# Nanobody replacements against a YbaK domain protein

The target is a bacterial YbaK/aminoacyl-tRNA synthetase-associated domain-containing protein.

Target sequence: MNENNKKCFEILERLNLHPRVVTHEPILNYETANKVDEELGLTGIETKTLFLKSKKGNNYYLFITLASERMDSKLLKNILGEKITMVTGDEMIELTGMQPGCMTPFGLKDGLIQKVVVDPKIYKEEKLILAFGSETMSVEMTSEDLKTILEDIYSDRLVYLEN

Starting nanobody, numbered sequentially: QVQLVESGGGLVQPGGSLRLSCAASGIDFNILAAGWYRQAPGKQRELVARSIDDGIIEYADSVKGRFTISRDNDKSTVYLQMNSLKPEDTAVYYCNIEVLRFGGRFIRSSWGQGTQVTVSS

Co-folded model of the target and the binder:
């Protein structure tokens, strides 16, 4: 269990939340991914968390949406008040110590993230699937549990994507 | 498995132009970001240009106005047009592609082997 997983578990325990955390093999191809989800009984909707930064400033942000959605950079610029880009894998390691591509929306160090933009479409789903800080761990939780976590951690830094 | 093949490097005089290509194969996933990085001898690898998702484009300050990144999604190819080349542009140029994996909850980064660009008088 790595440092990121430990922090995620501490947050879940503090909030008295018991989502379904699963361990699996690293997923190397498309067909293996579907088989693993089926074998583990995962039925939630896939999400993604994008780690963003100011194009010219020193601010960092998260964008949380359904895996099937595309990022609308003009909308994000309007909401965040500046042009943004994606943090690179090398930068992610330097900033968080987290494995590249295993971004979870919680368990980051305090003060790193200035705002979190949430696509409200995720709350229309009953259950969601997220990465859990490593290539071998995922979590399935109700959208209500995720909302509780995000509101607790980010509070007034939590902003919603508008149509 | 994603495989990346760079081409288009070479020797050119200052003020010249080159066009780098990065052909990707083995993609079963949505490409989230594609870009070019470079590494000169004795220096750290640095970002040159990136194209992200719905058209976010990022350039290093040292290449703005001289380099243009573009993508041809039908050919799964990323290009870097390099104009007004300078000796300080001499480096090995690497293609990088980030793809969504495992239903989209994971992002995987893949790198090419590199192509040499040498700008000398």
């Amino acid at each position: 269990m790595n440092e990121n997983n430990k922090k995620c578990f501490e947050i879940l325990e503090r909030l008295n939340l018991h989502p379904r955390v699963v361990t699996h093999e690293p997923i190397l191809n498309y067909e293996t991914a579907n088989k693993v989800d089926e074998e583990l009984g995962l039925t939630g909707i896939e999400t993604k968390t994008l780690f963003l930064k100011s194009k010219k400033g020193n601010n960092y942000y998260l964008f949380i949406t359904l895996a099937s959605e595309r990022m609308d950079s003009k909308l994000l610029k309007n909401i965040l008040g500046e042009k943004i880009t994606m943090v690179t894998g090398d930068e992610m390691i330097e900033l968080t110590g987290m494995q590249p591509g295993c971004m979870t929306p919680f368990g980051l160090k305090d003060g790193l993230i200035q705002k979190v933009v949430v696509d409200p479409k995720i709350y229309k789903e009953e259950k969601l699937i997220l990465a859990f800080g490593s290539e071998t761990m995922s979590v399935e939780m109700t959208s209500e549990d995720l909302k509780t976590i995000l509101e607790d951690i980010y509070s007034d830094r939590l902003v919603y994507l508008e149509n | 498995q994603v495989q990346l093949v760079e081409s288009g490097g070479g020797l050119v005089q200052p003020g010249g132009s080159l066009r780098l290509s990065c052909a990707a194969s083995g993609i079963d996933f949505n490409i989230l970001a594609a870009g070019w990085y470079r590494q000169a001898p004795g220096k750290q690898r640095e970002l040159v240009a990136r194209s992200i998702d719905d058209g976010i484009i990022e350039y290093a300050d040292s290449v703005k106005g001289r380099f243009t990144i573009s993508r041809d999604n039908d050919k799964s190819t990323v290009y870097l047009q390099m104009n007004s080349l300078k000796p300080e542009d001499t480096a090995v140029y690497y293609c990088n592609i980030e793809v969504l994996r495992f239903g989209g909850r994971f992002i995987r980064s893949s790198w090419g082997q590199g192509t040499q660009v040498t700008v000398s008088s």

Every structure here is computed, and every gain or loss in binding is predicted from those models rather than measured.

## 1. G104→H

What does G104→H do in CDR3?

Prediction: A loss, so the starting sequence remains the working design. Glycine only grazes target T47, K48 and A67, and with histidine the nanobody has no reliable placement. The ring may be too bulky here.

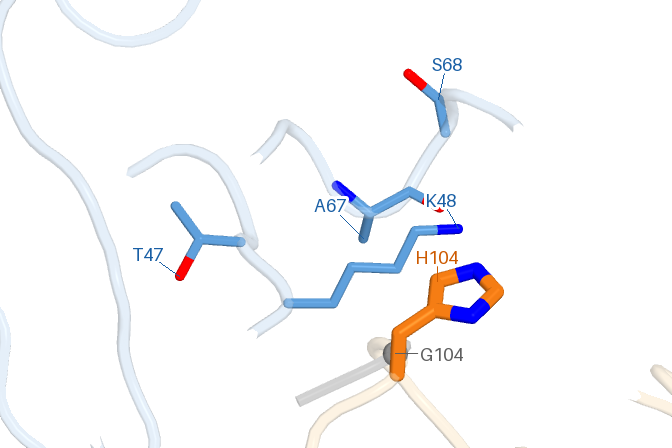
G104→H with target T47, K48 and A67; close-ups show the old side chain gray, the new one orange and target residues blue. Dashes in these pictures mark polar contacts in a single prediction; the discussion ignores those that don't recur across predictions.

## 2. G103→A

How does G103→A fare, one position earlier?

Prediction: Binding weakens. Glycine brushes target E46 and A67, while alanine rests against E46. The closer contact brings no benefit, perhaps because the loop needs glycine's backbone freedom.

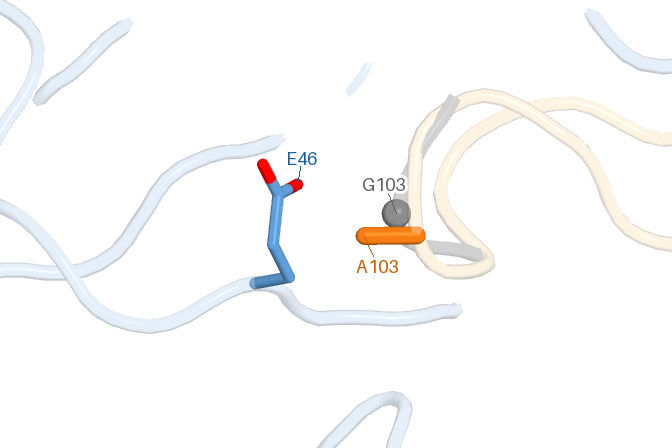
G103→A with target E46.

## 3. I56→G + F102→Y

What comes of pairing I56→G in CDR2 with F102→Y in CDR3?

Prediction: A gain, and both enter the working design. Glycine gives up isoleucine's packing against target S73 and T85. Tyrosine keeps phenylalanine's contacts with target I27 and A33, trades H24 for V36 and D37, and hydrogen-bonds to D37 and the A33 backbone. Binder L100, R105 and I107 also engage target M103. The new hydroxyl plausibly suits this partly polar helix, but neither replacement is tested alone.

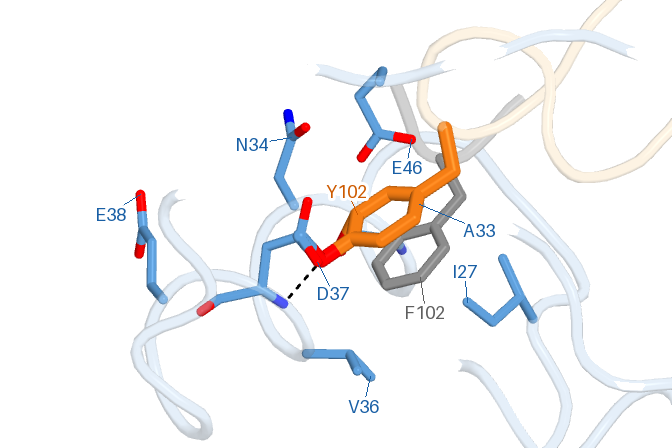
F102→Y with target I27, A33, V36 and D37.

## 4. D53→E

What happens when D53→E lengthens a CDR2 acid?

Prediction: The result is a loss. Aspartate forms a salt bridge with target R70; glutamate pairs with target K48 instead and contacts R70 and M71. Meanwhile, CDR3 loses contacts with target C102 and M103, suggesting that the longer side chain disturbs the wider fit.

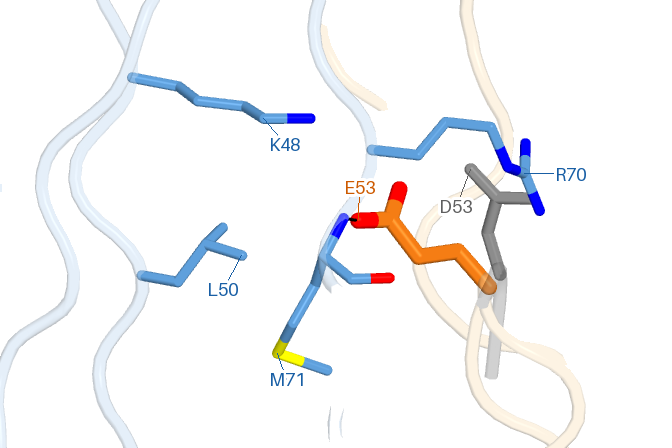
D53→E with target K48, R70 and M71.

## 5. N30→D + D53→E

And if N30→D in CDR1 accompanies D53→E?

Prediction: This pair also brings a loss. Binder position 30 goes from no stable contact to grazing target Y30. Glutamate keeps the bridge to target R70 this time, yet CDR3 loses packing against target G101 and M103. Preserving the charge pair appears insufficient.

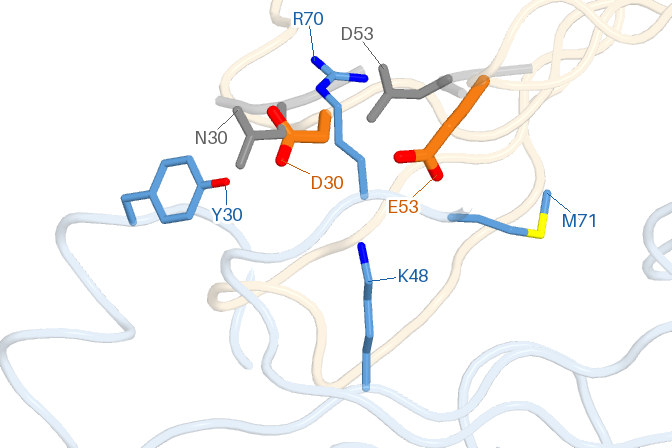
N30→D + D53→E with target Y30, K48, R70 and M71.

## 6. G104→H

How does G104→H fare in the design carrying G56 and Y102?

Prediction: A large loss. Glycine lightly touches target T47, K48, T49 and M103, whereas histidine again leaves the binding arrangement uncertain. Light contact need not mean spare room.

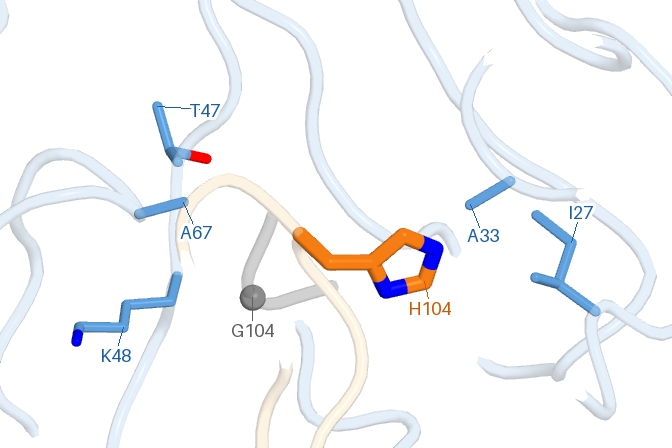
G104→H with target T47, K48 and A67.

## 7. G56→V

What follows from G56→V in CDR2?

Prediction: Binding gains, and V56 joins Y102 in the working design. Glycine has no lasting contact, and valine just reaches target S73. Binder L32, I52 and D53 pick up target L50, M71 and K48, respectively, although Y102 loses its hydrogen bond to target D37. The branched side chain may help mainly by steadying CDR2.

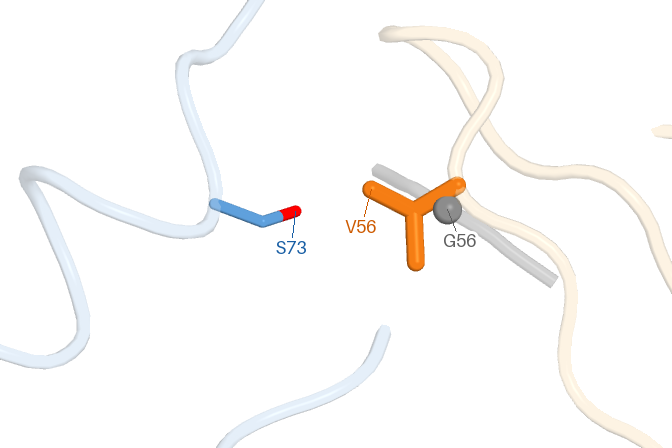
G56→V with target S73.

## 8. G104→H

What does G104→H do with V56 in place?

Prediction: It produces a loss. Histidine presses against target A67, where glycine skims E46 through K48, A67 and M103. Binder D28 and F29 lose their packing against target Y30, and F106 leaves target H24. Accommodating the ring seems to displace other contacts.

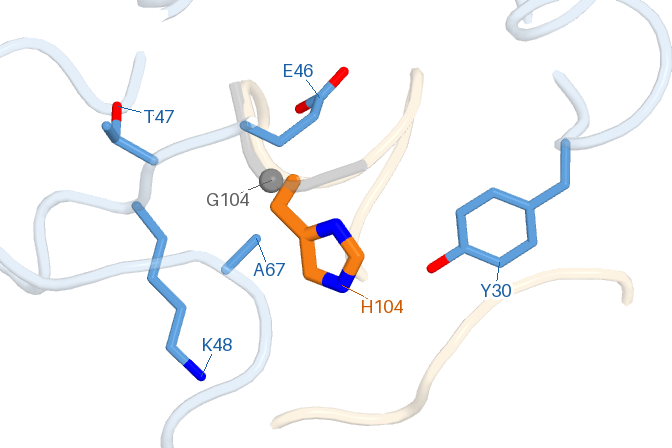
G104→H with target Y30, E46, T47, K48 and A67.

## 9. I107→G

What is the effect of I107→G in CDR3?

Prediction: A loss follows. Isoleucine packs against target M92, G101 and M103 and makes a backbone hydrogen bond with G101. Glycine bonds to the target P100 backbone instead and offers no side chain, which probably leaves the greasy methionines less well covered.

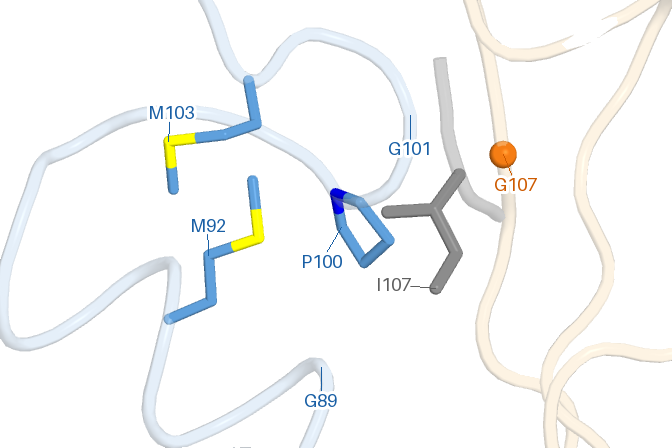
I107→G with target M92, P100, G101 and M103.

## 10. R50→I

How does CDR2 respond to R50→I?

Prediction: The loss is large. Arginine hydrogen-bonds to the backbone of target M86 and lies against T88. Isoleucine has neither that reach nor a side-chain hydrogen-bond donor, which may explain why no dependable binding arrangement emerges.

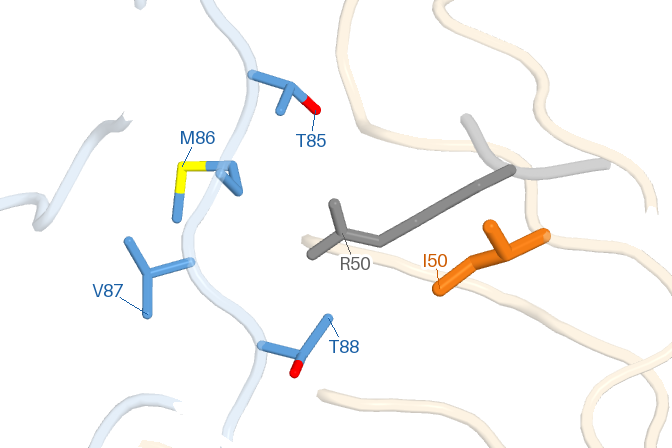
R50→I with target M86 and T88.

## 11. R101→A

What does R101→A change in CDR3?

Prediction: It gives a loss. Arginine hydrogen-bonds to the backbones of target I27 and L28 and packs against L28; alanine only brushes I27. The long donor side chain likely fastens CDR3 to this target loop.

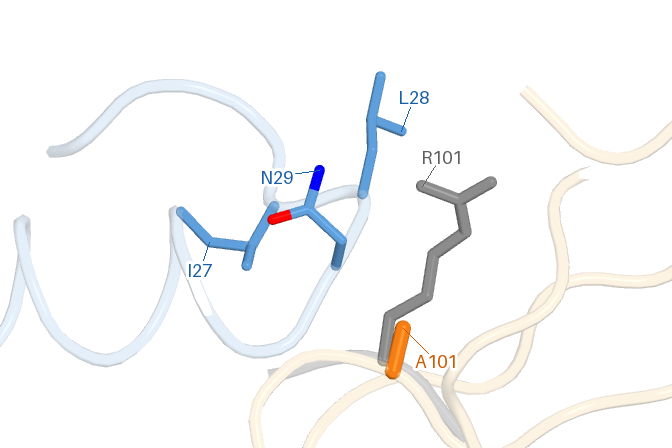
R101→A with target I27 and L28.

## 12. A34→G + G104→H

What results from A34→G in CDR1 together with G104→H?

Prediction: Binding suffers a large loss. Binder A34 has no consistent target contact and G104 only light ones, yet the variant cannot be placed with confidence. Histidine is already unfavorable alone; glycine might additionally loosen the nanobody's fold.

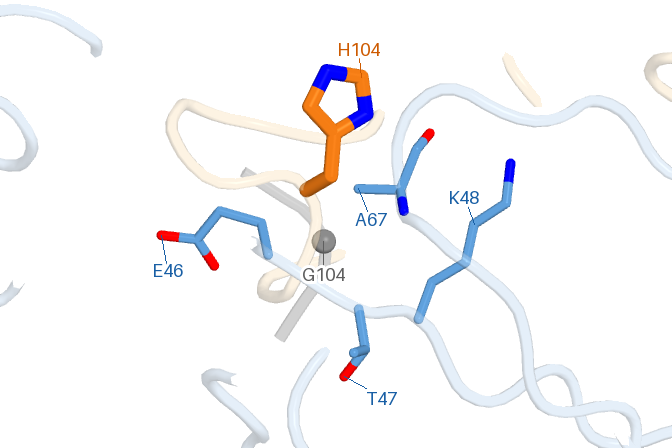
G104→H with target E46, T47, K48 and A67.

## 13. Y102→F + G104→H

How do Y102→F + G104→H work together in CDR3?

Prediction: They bring a large loss. Phenylalanine keeps target I27 and A33 and adds V36, but lacks tyrosine's contacts with H24 and D37. Histidine again meets target A67. The drop exceeds that in trial 8, hinting that tyrosine helps, although histidine's own penalty varies between designs.

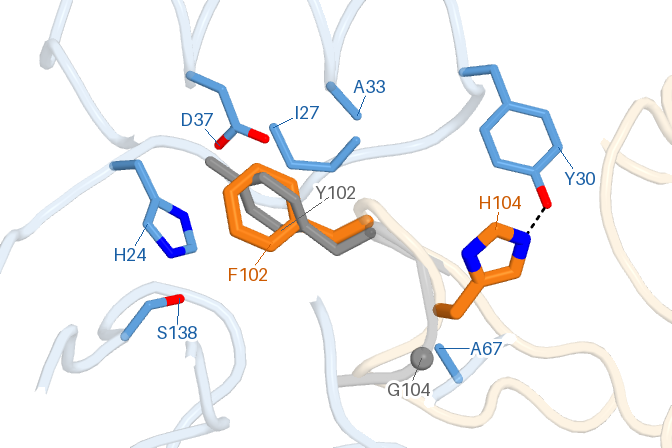
Y102→F + G104→H with target H24, I27, A33, D37 and A67.

## 14. D54→E

What about D54→E in CDR2?

Prediction: A large loss results. Despite lying near the like-charged target D72, aspartate packs against target M71 and hydrogen-bonds to both the side chain and backbone of S73. Glutamate merely grazes target R70 and S73, and binder D53 loses its bridge to target K48. These bonds probably require the shorter reach.

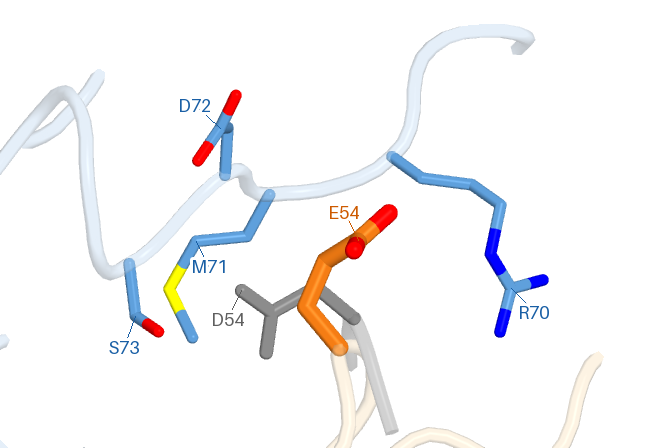
D54→E with target R70, M71, D72 and S73.

## 15. F29→L + S109→D

What happens with F29→L in CDR1 and S109→D in CDR3?

Prediction: Together they give a loss. Phenylalanine covers target L28, N29 and Y30, while leucine holds none of them. Binder position 109 shifts its faint contact from target D90 to G89, and binder R45 gains a salt bridge with D90. Lost aromatic packing is a plausible cause, but the two effects cannot be separated.

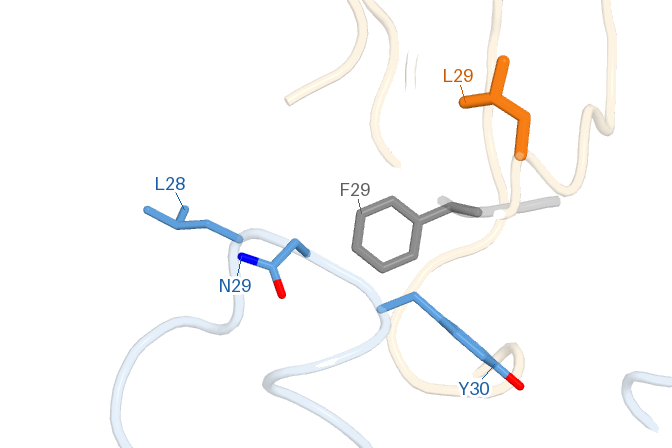
F29→L with target L28, N29 and Y30.

## 16. R108→W

How does R108→W fare in CDR3?

Prediction: Binding shows a large loss. Neither side chain touches the target consistently, so direct contacts do not explain it. Elsewhere, binder L32 and D53 lose packing against target L50, and L100 against target M103, suggesting an indirect effect.

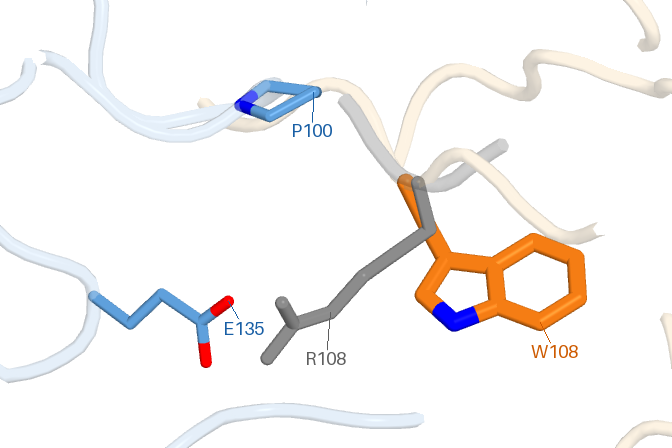
R108→W with target P100 and E135.

## 17. I107→T + R108→L

What does CDR3 make of I107→T + R108→L?

Prediction: The pair causes a large loss. Threonine keeps the backbone bond to target G101 and adds a side-chain bond, but loses isoleucine's packing against M92, G101 and M103. Leucine, like arginine, makes no stable contact. Either the reduced hydrophobic cover or the missing charge could contribute.

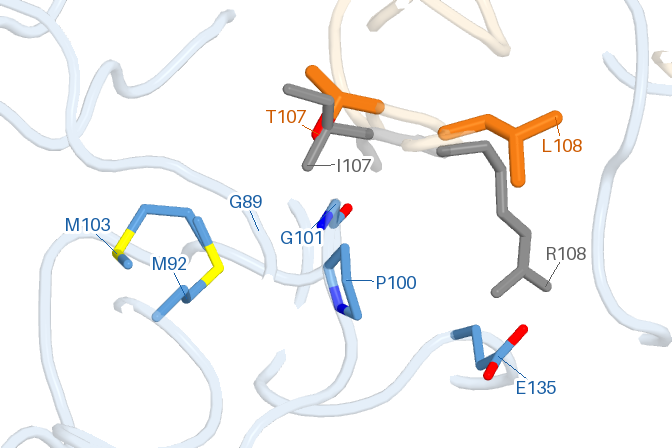
I107→T + R108→L with target M92, G101, M103 and E135.

## What does this target want from a binder?

The best design is the one from trial 7, carrying I56→V + F102→Y relative to the start. It shows a large predicted gain over the starting nanobody, with moderate confidence in the modeled interface.

Final sequence: QVQLVESGGGLVQPGGSLRLSCAASGIDFNILAAGWYRQAPGKQRELVARSIDDGVIEYADSVKGRFTISRDNDKSTVYLQMNSLKPEDTAVYYCNIEVLRYGGRFIRSSWGQGTQVTVSS

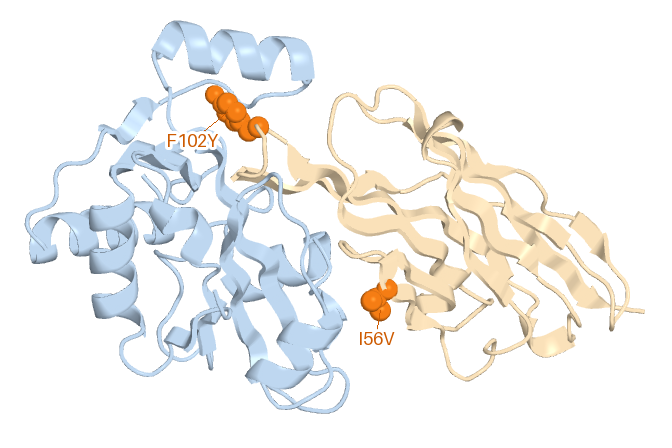
The final complex, with the target pale blue, the binder pale orange and the side chains that differ from the start as orange spheres.

In CDR3, the predictions favor a long hydrogen-bond donor at 101 for the target I27–L28 backbone, tyrosine at 102 against target A33 and D37, and hydrophobic I107 over target M92 and M103. They also favor keeping R108, for reasons the contacts leave unclear. Binder R105 forms salt bridges with target D37 and E46, and F106 packs against target H24, C102 and A131, though neither is tested by replacement.

In CDR2, the models prefer R50 reaching the target M86 backbone, short acids at 53 and 54 for target K48, R70 and S73, and valine over glycine at 56. In CDR1, aromatic F29 appears to suit target L28 through Y30.

The predictions argue against adding side chains to binder G103 and G104, lengthening the CDR2 acids, or giving up hydrophobic packing for an extra polar contact.